# Antibody substitutions at the surface of an ACT domain

A binder for this site on an ACT domain-containing protein from Pseudomonadota faces two kinds of chemistry. A helix presents charged side chains, which need polar partners to replace the water they lose on binding. Beside it, a loop rich in proline, glycine and alanine presents nonpolar surface and exposed backbone.

Target sequence: MSGETDLRRLLSGMRPELRPGTYVFVLVADGRVPAGLAPVLTFREAEGLTLILTEDEAARAGLPGAFPCRWITLAVHSSLAAVGFLAAVTQRLAEAGIAVNAVSAVHHDHLFVPVARAEEAMRLLRDLAGGTAC

Starting antibody Fv: VH: QVQLVQSGAEVKKPGASVKVSCKAFGYTFTDYYIHWVRQAPGQGLEWVGWIKVKDGFTNYAQKFQGRVTMTRDTSISTAYMELSRLRSDDTAVYYCARSLSVFAGPDIWGQGTMVTVSS VL: DIQMTQSPSSVSASVGDRVTIACRASESVFENLNWYQQRPGKAPQLLIYAASTLQSGVPSRFSGSGSGTDFTLTINSLQPEDFATYYCQQGQGVRSTFGGGTKLEIK

Folding the sequences together gives this model.
Amino acid sequence: MSGETDLRRLLSGMRPELRPGTYVFVLVADGRVPAGLAPVLTFREAEGLTLILTEDEAARAGLPGAFPCRWITLAVHSSLAAVGFLAAVTQRLAEAGIAVNAVSAVHHDHLFVPVARAEEAMRLLRDLAGGTAC
Amino acid sequence: QVQLVQSGAEVKKPGASVKVSCKAFGYTFTDYYIHWVRQAPGQGLEWVGWIKVKDGFTNYAQKFQGRVTMTRDTSISTAYMELSRLRSDDTAVYYCARSLSVFAGPDIWGQGTMVTVSS
Amino acid sequence: DIQMTQSPSSVSASVGDRVTIACRASESVFENLNWYQQRPGKAPQLLIYAASTLQSGVPSRFSGSGSGTDFTLTINSLQPEDFATYYCQQGQGVRSTFGGGTKLEIK
């Protein structure tokens, strides 16, 4: 099923959803997901495997974590071929000084934002979706 | 206003135990971690451990493993740190402090509780 | 556990001076490095988190920089109220650790 590509429709219909829980980035140097973990994301880099885990998973496994964050799903079905959507979303957060790590998946774009800034990010994204974007 | 208020000073003999309390005001206690950090007279800060308030899960510094127990009572928004088999080098001010994440630094600190261990 | 080394252990400076304090981690903590100020007889106060982000209410004369293993706290135009001990703290590991502290004395 192909996703939306029109920027105006993507922005007005994006419906940001704040997922429960706190997440963290973890690097596993040997490139393997440790047994018993269920990462939200795995991404292989030259330095090892990057995971996004819940904070609880990382803490219970004794794994060091970086960038404690909240997970926001943009619920609109966006096409991988869409142009400008993630750029517009991340630009709005950058104007507010909010760090963001974005993941484009097959059906949705996802944002990971600092725990302390998540409520502000949600307000800004709702404003962007609520028609303040032309 | 957001604050952490700790129990009063304690004087203990070697071999005893001490339990320090930390009562939270002005925020949702269960959304946070509580750290315990101590400072011996004239010395630096030493992290003791943390407790996740929501479920009671703990992690302790290696040197305190087996002697420290951290608990909380969510009905009265209070965290506790109990240190057993006290020795003179446990004499310190013990602080509680909150953080939103175990991987973030504590932002609000209690006033400290002096624990003196002497014979 | 991740070892945190601060230098210098103490520094004397005059009002108006620029002071820098260094902090080194035994392994990468990325940007997960915090700075605290502790005035005599008081609890520590968070100054900077995530290596370079000022906590709300902290004067702009304070700044932090660095990533990985090497970090710096800078105080521009030192004021009398900046007489205190400064600590770095890593939050990368599940078990936090503090640096040994740097005592700033106003001469």
């Amino acid at each position: 099923m192909s996703g939306e590509t029109d920027l105006r429709r993507l922005l007005s219909g994006m419906r940001p959803e704040l997922r429960p829980g706190t997440y963290v980035f973890v690097l596993v140097a040997d490139g393997r997901v440790p047994a018993g973990l269920a990462p939200v994301l795995t991404f292989r880099e030259a330095e090892g495997l990057t995971l996004i885990l819940t904070e609880d998973e990382a803490a219970r496994a004794g794994l060091p974590g970086a960038f404690p964050c909240r997970w926001i799903t943009l619920a609109v079905h966006s096409s991988l071929a869409a142009v400008g959507f993630l750029a517009a979303v991340t630009q709005r957060l950058a104007e507010a000084g909010i760090a963001v790590n974005a993941v484009s998946a097959v059906h949705h774009d996802h944002l990971f934002v600092p725990v302390a800034r998540a409520e502000e990010a949600m307000r800004l994204l709702r404003d962007l979706a609520g028609g303040t974007a032309c | 206003q957001v604050q952490l208020v700790q129990s009063g000073a304690e004087v203990k003999k070697p071999g005893a135990s001490v339990k320090v309390s930390c009562k939270a005001f002005g925020y949702t206690f269960t959304d946070y971690y509580i750290h315990w950090v101590r400072q011996a007279p004239g010395q630096g800060l030493e992290w003791v451990g943390w407790i996740k308030v929501k479920d009671g899960f703990t992690n302790y510094a290696q040197k305190f493993q087996g002697r420290v127990t951290m608990t909380r009572d969510t009905s009265i928004s209070t965290a506790y740190m109990e240190l057993s088999r006290l020795r003179s080098d446990d004499t310190a001010v013990y602080y509680c402090a909150r953080s939103l994440s175990v991987f973030a630094g504590p932002d609000i600190w209690g006033q400290g509780t002096m624990v003196t261990v002497s014979s | 556990d991740i070892q945190m080394t601060q230098s210098p252990s103490s520094v004397s400076a005059s009002v108006g001076d620029r002071v820098t304090i260094a902090c080194r981690a035994s392994e990468s903590v990325f940007e997960n490095l915090n700075w605290y100020q502790q005035r005599p007889g008081k609890a520590p106060q968070l100054l900077i988190y995530a290596a370079s982000t000022l906590q709300s209410g902290v004067p702009s004369r304070f700044s932090g920089s660095g990533s990985g293993t090497d970090f710096t706290l800078t105080i521009n135009s030192l004021q009398p109220e900046d007489f205190a001990t400064y600590y770095c703290q890593q939050g990368q590991g599940v078990r936090s650790t503090f640096g040994g502290g740097t005592k700033l004395e106003i001469k």

Residues are numbered sequentially along each chain, without an antibody numbering scheme. All structures and effects here are computed rather than measured, with each effect drawn from a comparison of predicted interfaces. Each mutant is compared with the parent sequence, the best design up to that point.

## Heavy-chain K52R

The predicted effect of K52R is negative. In the parent sequence, this CDR-H2 lysine forms a salt bridge with target D56. Arginine keeps the charge, yet the mutant cannot be placed reliably on the target, suggesting that the size or geometry of the cation also matters.

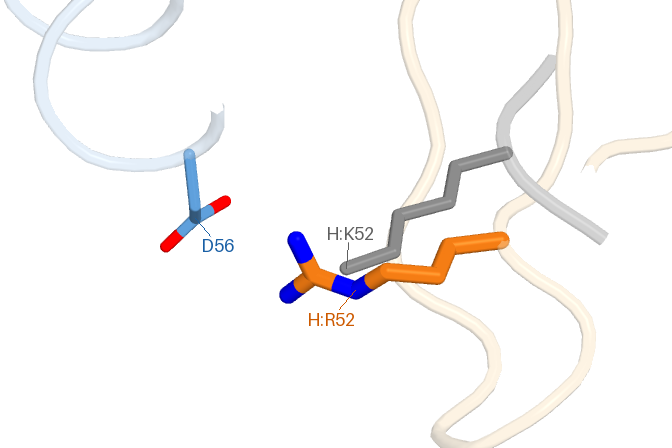
Heavy-chain K52R beside target D56, with the old side chain gray, the new one orange and the target blue. Throughout, dashed lines are the polar contacts of just the one model drawn; some don't hold up in repeat predictions, and the text doesn't count them.

## Heavy-chain F103I

Predicted affinity is lower with F103I. The CDR-H3 phenylalanine lies against target V24, E55, A58, P64, G65 and P68, spanning helix and loop. With isoleucine the binding mode becomes uncertain, probably because a shorter, branched side chain cannot cover the same surface.

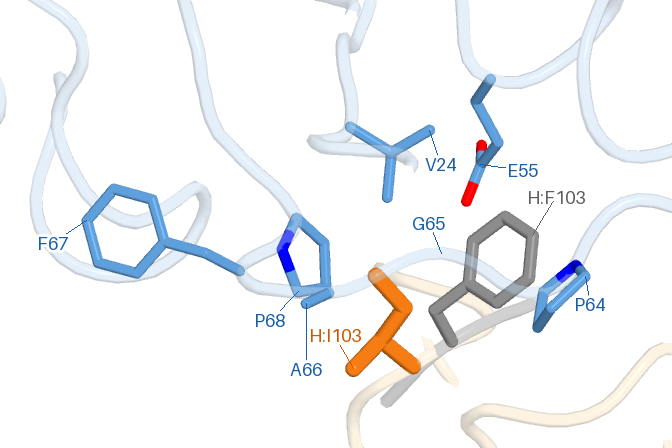
Heavy-chain F103I overlaid on the parent pose, with target V24, E55 and P64 through P68.

## Heavy-chain F57D

Computed binding is essentially unchanged by F57D. The CDR-H2 ring rests on target R60, whereas aspartate makes no lasting contact. Heavy-chain D55 also loses its salt bridge to R60, and heavy-chain V102 its packing against target E55. These contacts appear dispensable, but with no gain, F57 stays.

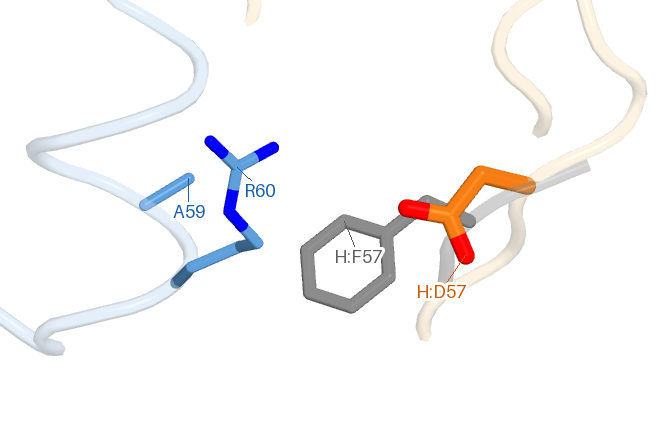
Heavy-chain F57D near target A59 and R60.

## Heavy-chain S101A

S101A is computed to be unfavorable. This CDR-H3 serine hydrogen-bonds to target E55 and touches target P68. Alanine lacks only the hydroxyl, so the lost hydrogen bond is the likely cause, although the mutant's own contacts are too uncertain to read.

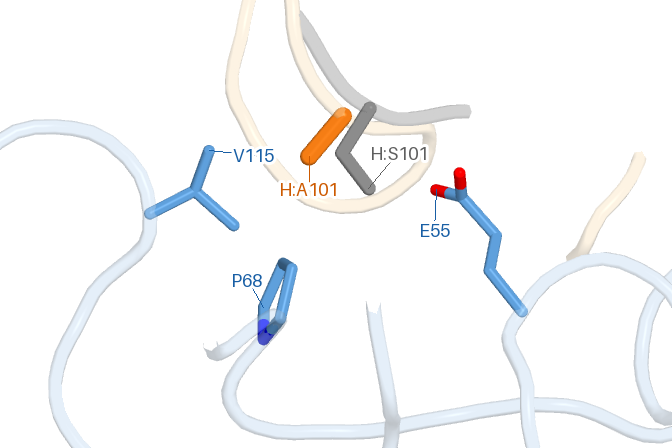
Heavy-chain S101A overlaid on the parent pose, with target E55, P68 and V115.

## Heavy-chain L100H

With L100H, computed binding goes down. The CDR-H3 leucine makes a hydrophobic contact with target V115, and the histidine mutant yields no dependable complex. A polar imidazole is plausibly a poorer partner for valine's methyl groups.

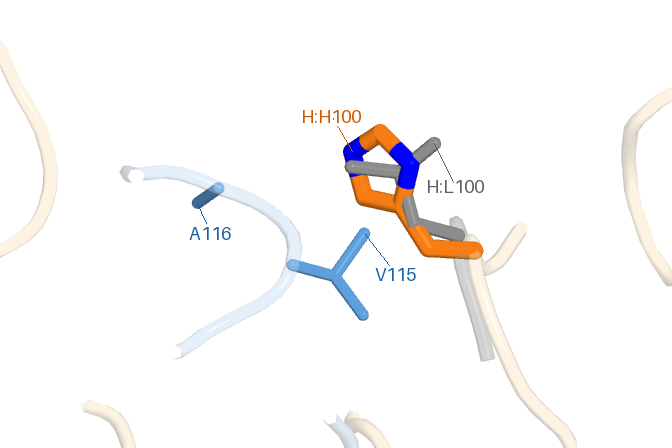
Heavy-chain L100H near target V115 and A116.

## Light-chain N32E

With N32E, computed binding goes up. The CDR-L1 asparagine only grazes target G65, while glutamate lies against target A66 and hydrogen-bonds to the backbone of F67. Closer engagement of the loop seems to outweigh the loss of packing between heavy-chain V102 and target E55. This mutant becomes the parent sequence.

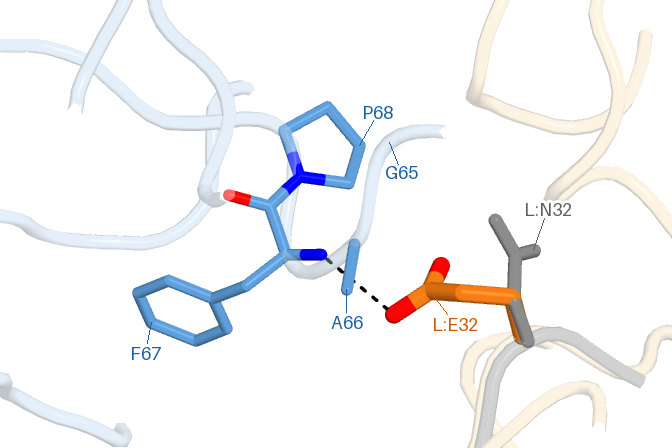
Light-chain N32E beside target G65, A66, F67 and P68.

## Heavy-chain F103V

The predicted effect of F103V is strongly negative. It removes the ring lying between the target's helix and loop, and no trustworthy binding mode remains. Like isoleucine, valine is hydrophobic and branched, which suggests that nonpolar character cannot replace the ring's reach and flat shape.

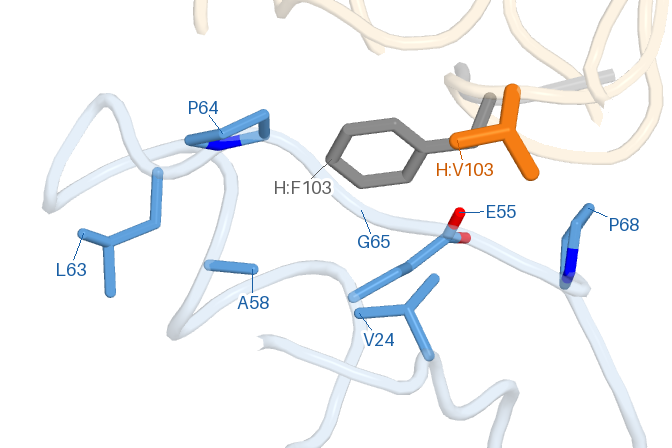
Heavy-chain F103V overlaid on the parent pose, among target residues including V24, E55, P64 and P68.

## Heavy-chain K52Y

K52Y gives lower predicted affinity. Tyrosine merely brushes target D56, where lysine forms a salt bridge, and renewed packing of heavy-chain V102 on target E55 does not compensate. Together with the arginine mutant, this points to a need for both lysine's charge and its slender shape.

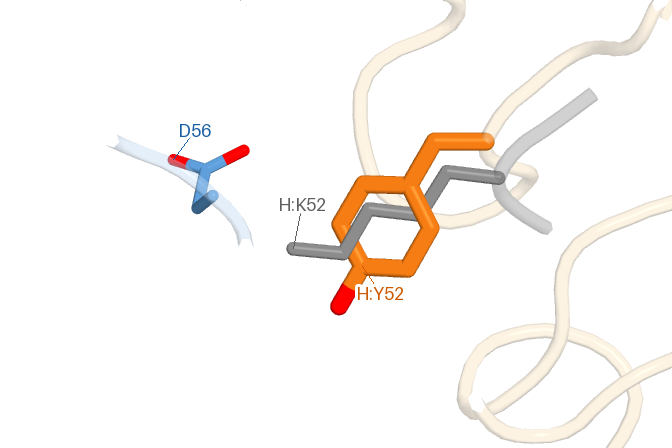
Heavy-chain K52Y beside target D56.

## Light-chain Q92Y

Q92Y is computed to be strongly favorable. The CDR-L3 glutamine contacts target P64 and G65 and makes a backbone-to-backbone hydrogen bond with G65. Tyrosine preserves all of this and extends to target A66. Its broad ring probably suits a stretch where small residues leave the main chain accessible. Y92 joins E32 in the parent sequence.

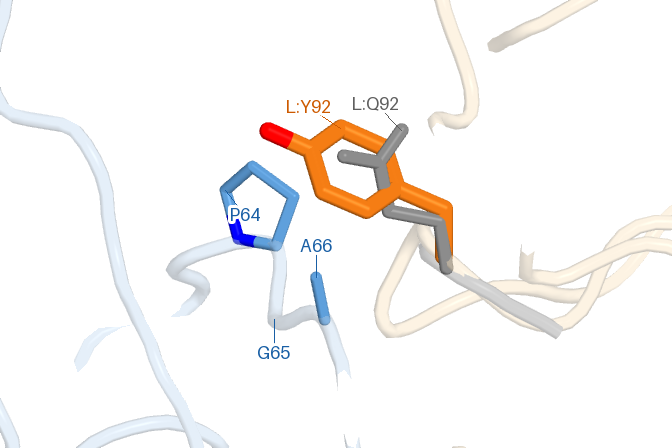
Light-chain Q92Y with target P64, G65 and A66.

## Light-chain E32N

The predicted effect of the reversion E32N is roughly neutral. Asparagine gives up glutamate's packing against target A66 but now hydrogen-bonds to the backbone of both G65 and F67. Light-chain Y92 may hold the loop where the shorter side chain can reach it, an example of how a substitution's value can depend on its neighbors. The parent sequence keeps E32.

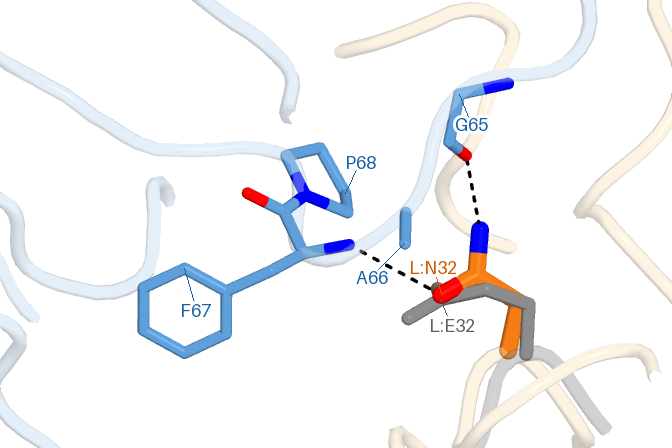
Light-chain E32N beside target G65 through P68.

## Light-chain E32F

Computed binding goes down sharply with E32F. Phenylalanine's side chain cannot reproduce glutamate's hydrogen bond to the target F67 backbone, and the complex is no longer modelled with confidence. The ring may both crowd the loop and deprive its backbone of a polar partner.

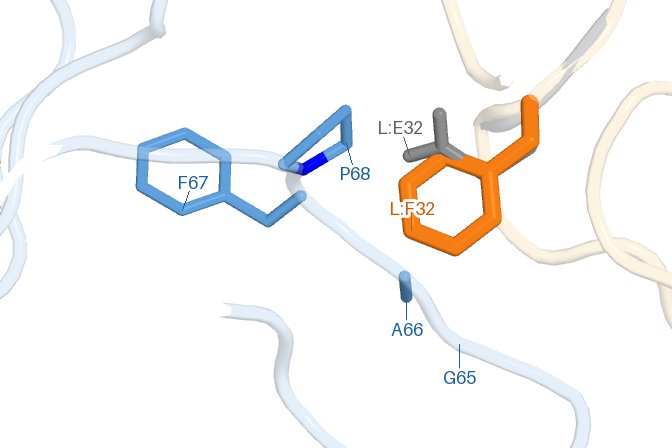
Light-chain E32F overlaid on the parent pose, with target G65 through P68.

## Light-chain Y92M

For Y92M, predicted affinity is lower. Methionine retains the contact with target P64 and the main-chain hydrogen bond to G65, but loses the packing against G65 and A66. Since that bond persists with glutamine, tyrosine and methionine, tyrosine's advantage likely lies in the surface it covers.

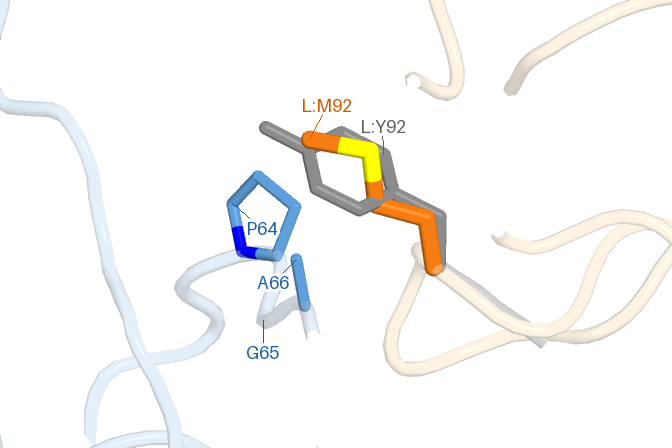
Light-chain Y92M with target P64, G65 and A66.

## Heavy-chain F103K

F103K is computed to be highly unfavorable. Lysine still reaches target G65 and P68 but loses V24, E55, A58 and P64, and the hydrogen bond from heavy-chain Y33 to target E55 disappears. A thin, charged side chain presumably underfills this largely nonpolar space and is costly to strip of water.

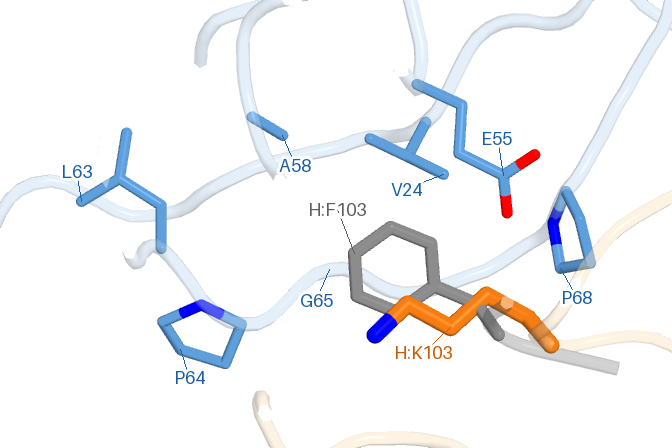
Heavy-chain F103K among target V24, E55, A58, L63, P64, G65 and P68.

## Heavy-chain V102A

V102A has a positive predicted effect. Valine and alanine at this CDR-H3 position both hydrogen-bond to target E55 through their backbone, so the contacts do not explain the gain. The substitution is kept.

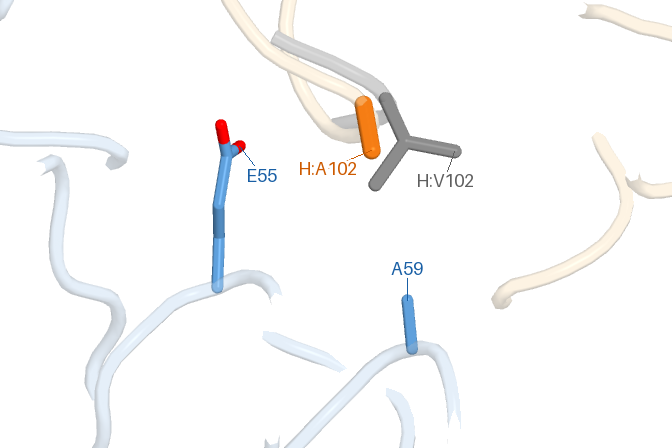
Heavy-chain V102A near target E55 and A59.

## The resulting design and what the target favors

The best design combines light-chain N32E + Q92Y with heavy-chain V102A. Its predicted affinity is much higher than that of the start, and its interface is modelled with confidence.

Final sequence: VH: QVQLVQSGAEVKKPGASVKVSCKAFGYTFTDYYIHWVRQAPGQGLEWVGWIKVKDGFTNYAQKFQGRVTMTRDTSISTAYMELSRLRSDDTAVYYCARSLSAFAGPDIWGQGTMVTVSS VL: DIQMTQSPSSVSASVGDRVTIACRASESVFEELNWYQQRPGKAPQLLIYAASTLQSGVPSRFSGSGSGTDFTLTINSLQPEDFATYYCQQGYGVRSTFGGGTKLEIK

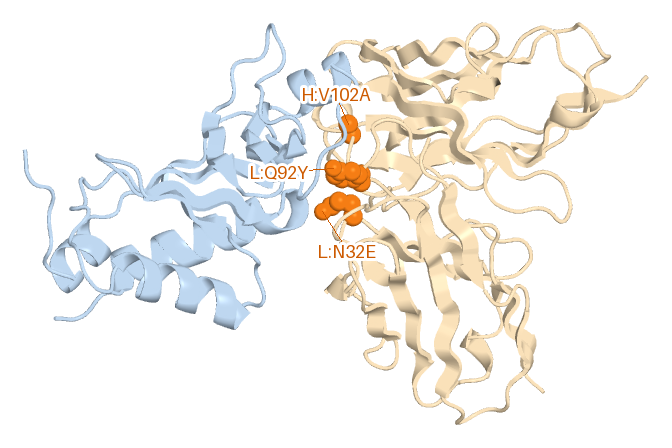
The whole final complex, with the target pale blue, the binder pale orange and the side chains that differ from the start as orange spheres.

At the center of the interface, the predictions favor phenylalanine at heavy-chain 103, bridging helix and loop. Along the helix they favor lysine at heavy-chain 52 for target D56 and a serine hydroxyl at heavy-chain 101 for target E55, which heavy-chain Y33 also engages. Alanine is preferred to valine at heavy-chain 102, and nonpolar leucine at heavy-chain 100 suits target V115. Contacts with target R60 appear to matter less.

Along the target loop, the predictions favor tyrosine's ring at light-chain 92 and a polar partner for the backbone at light-chain 32, either glutamate or, once Y92 is present, asparagine. In the light chain they disfavor phenylalanine at 32 and flexible replacements for the ring at 92. In the heavy chain they argue against branched or charged residues at 103, arginine or tyrosine at 52, histidine at 100 and loss of the hydroxyl at 101.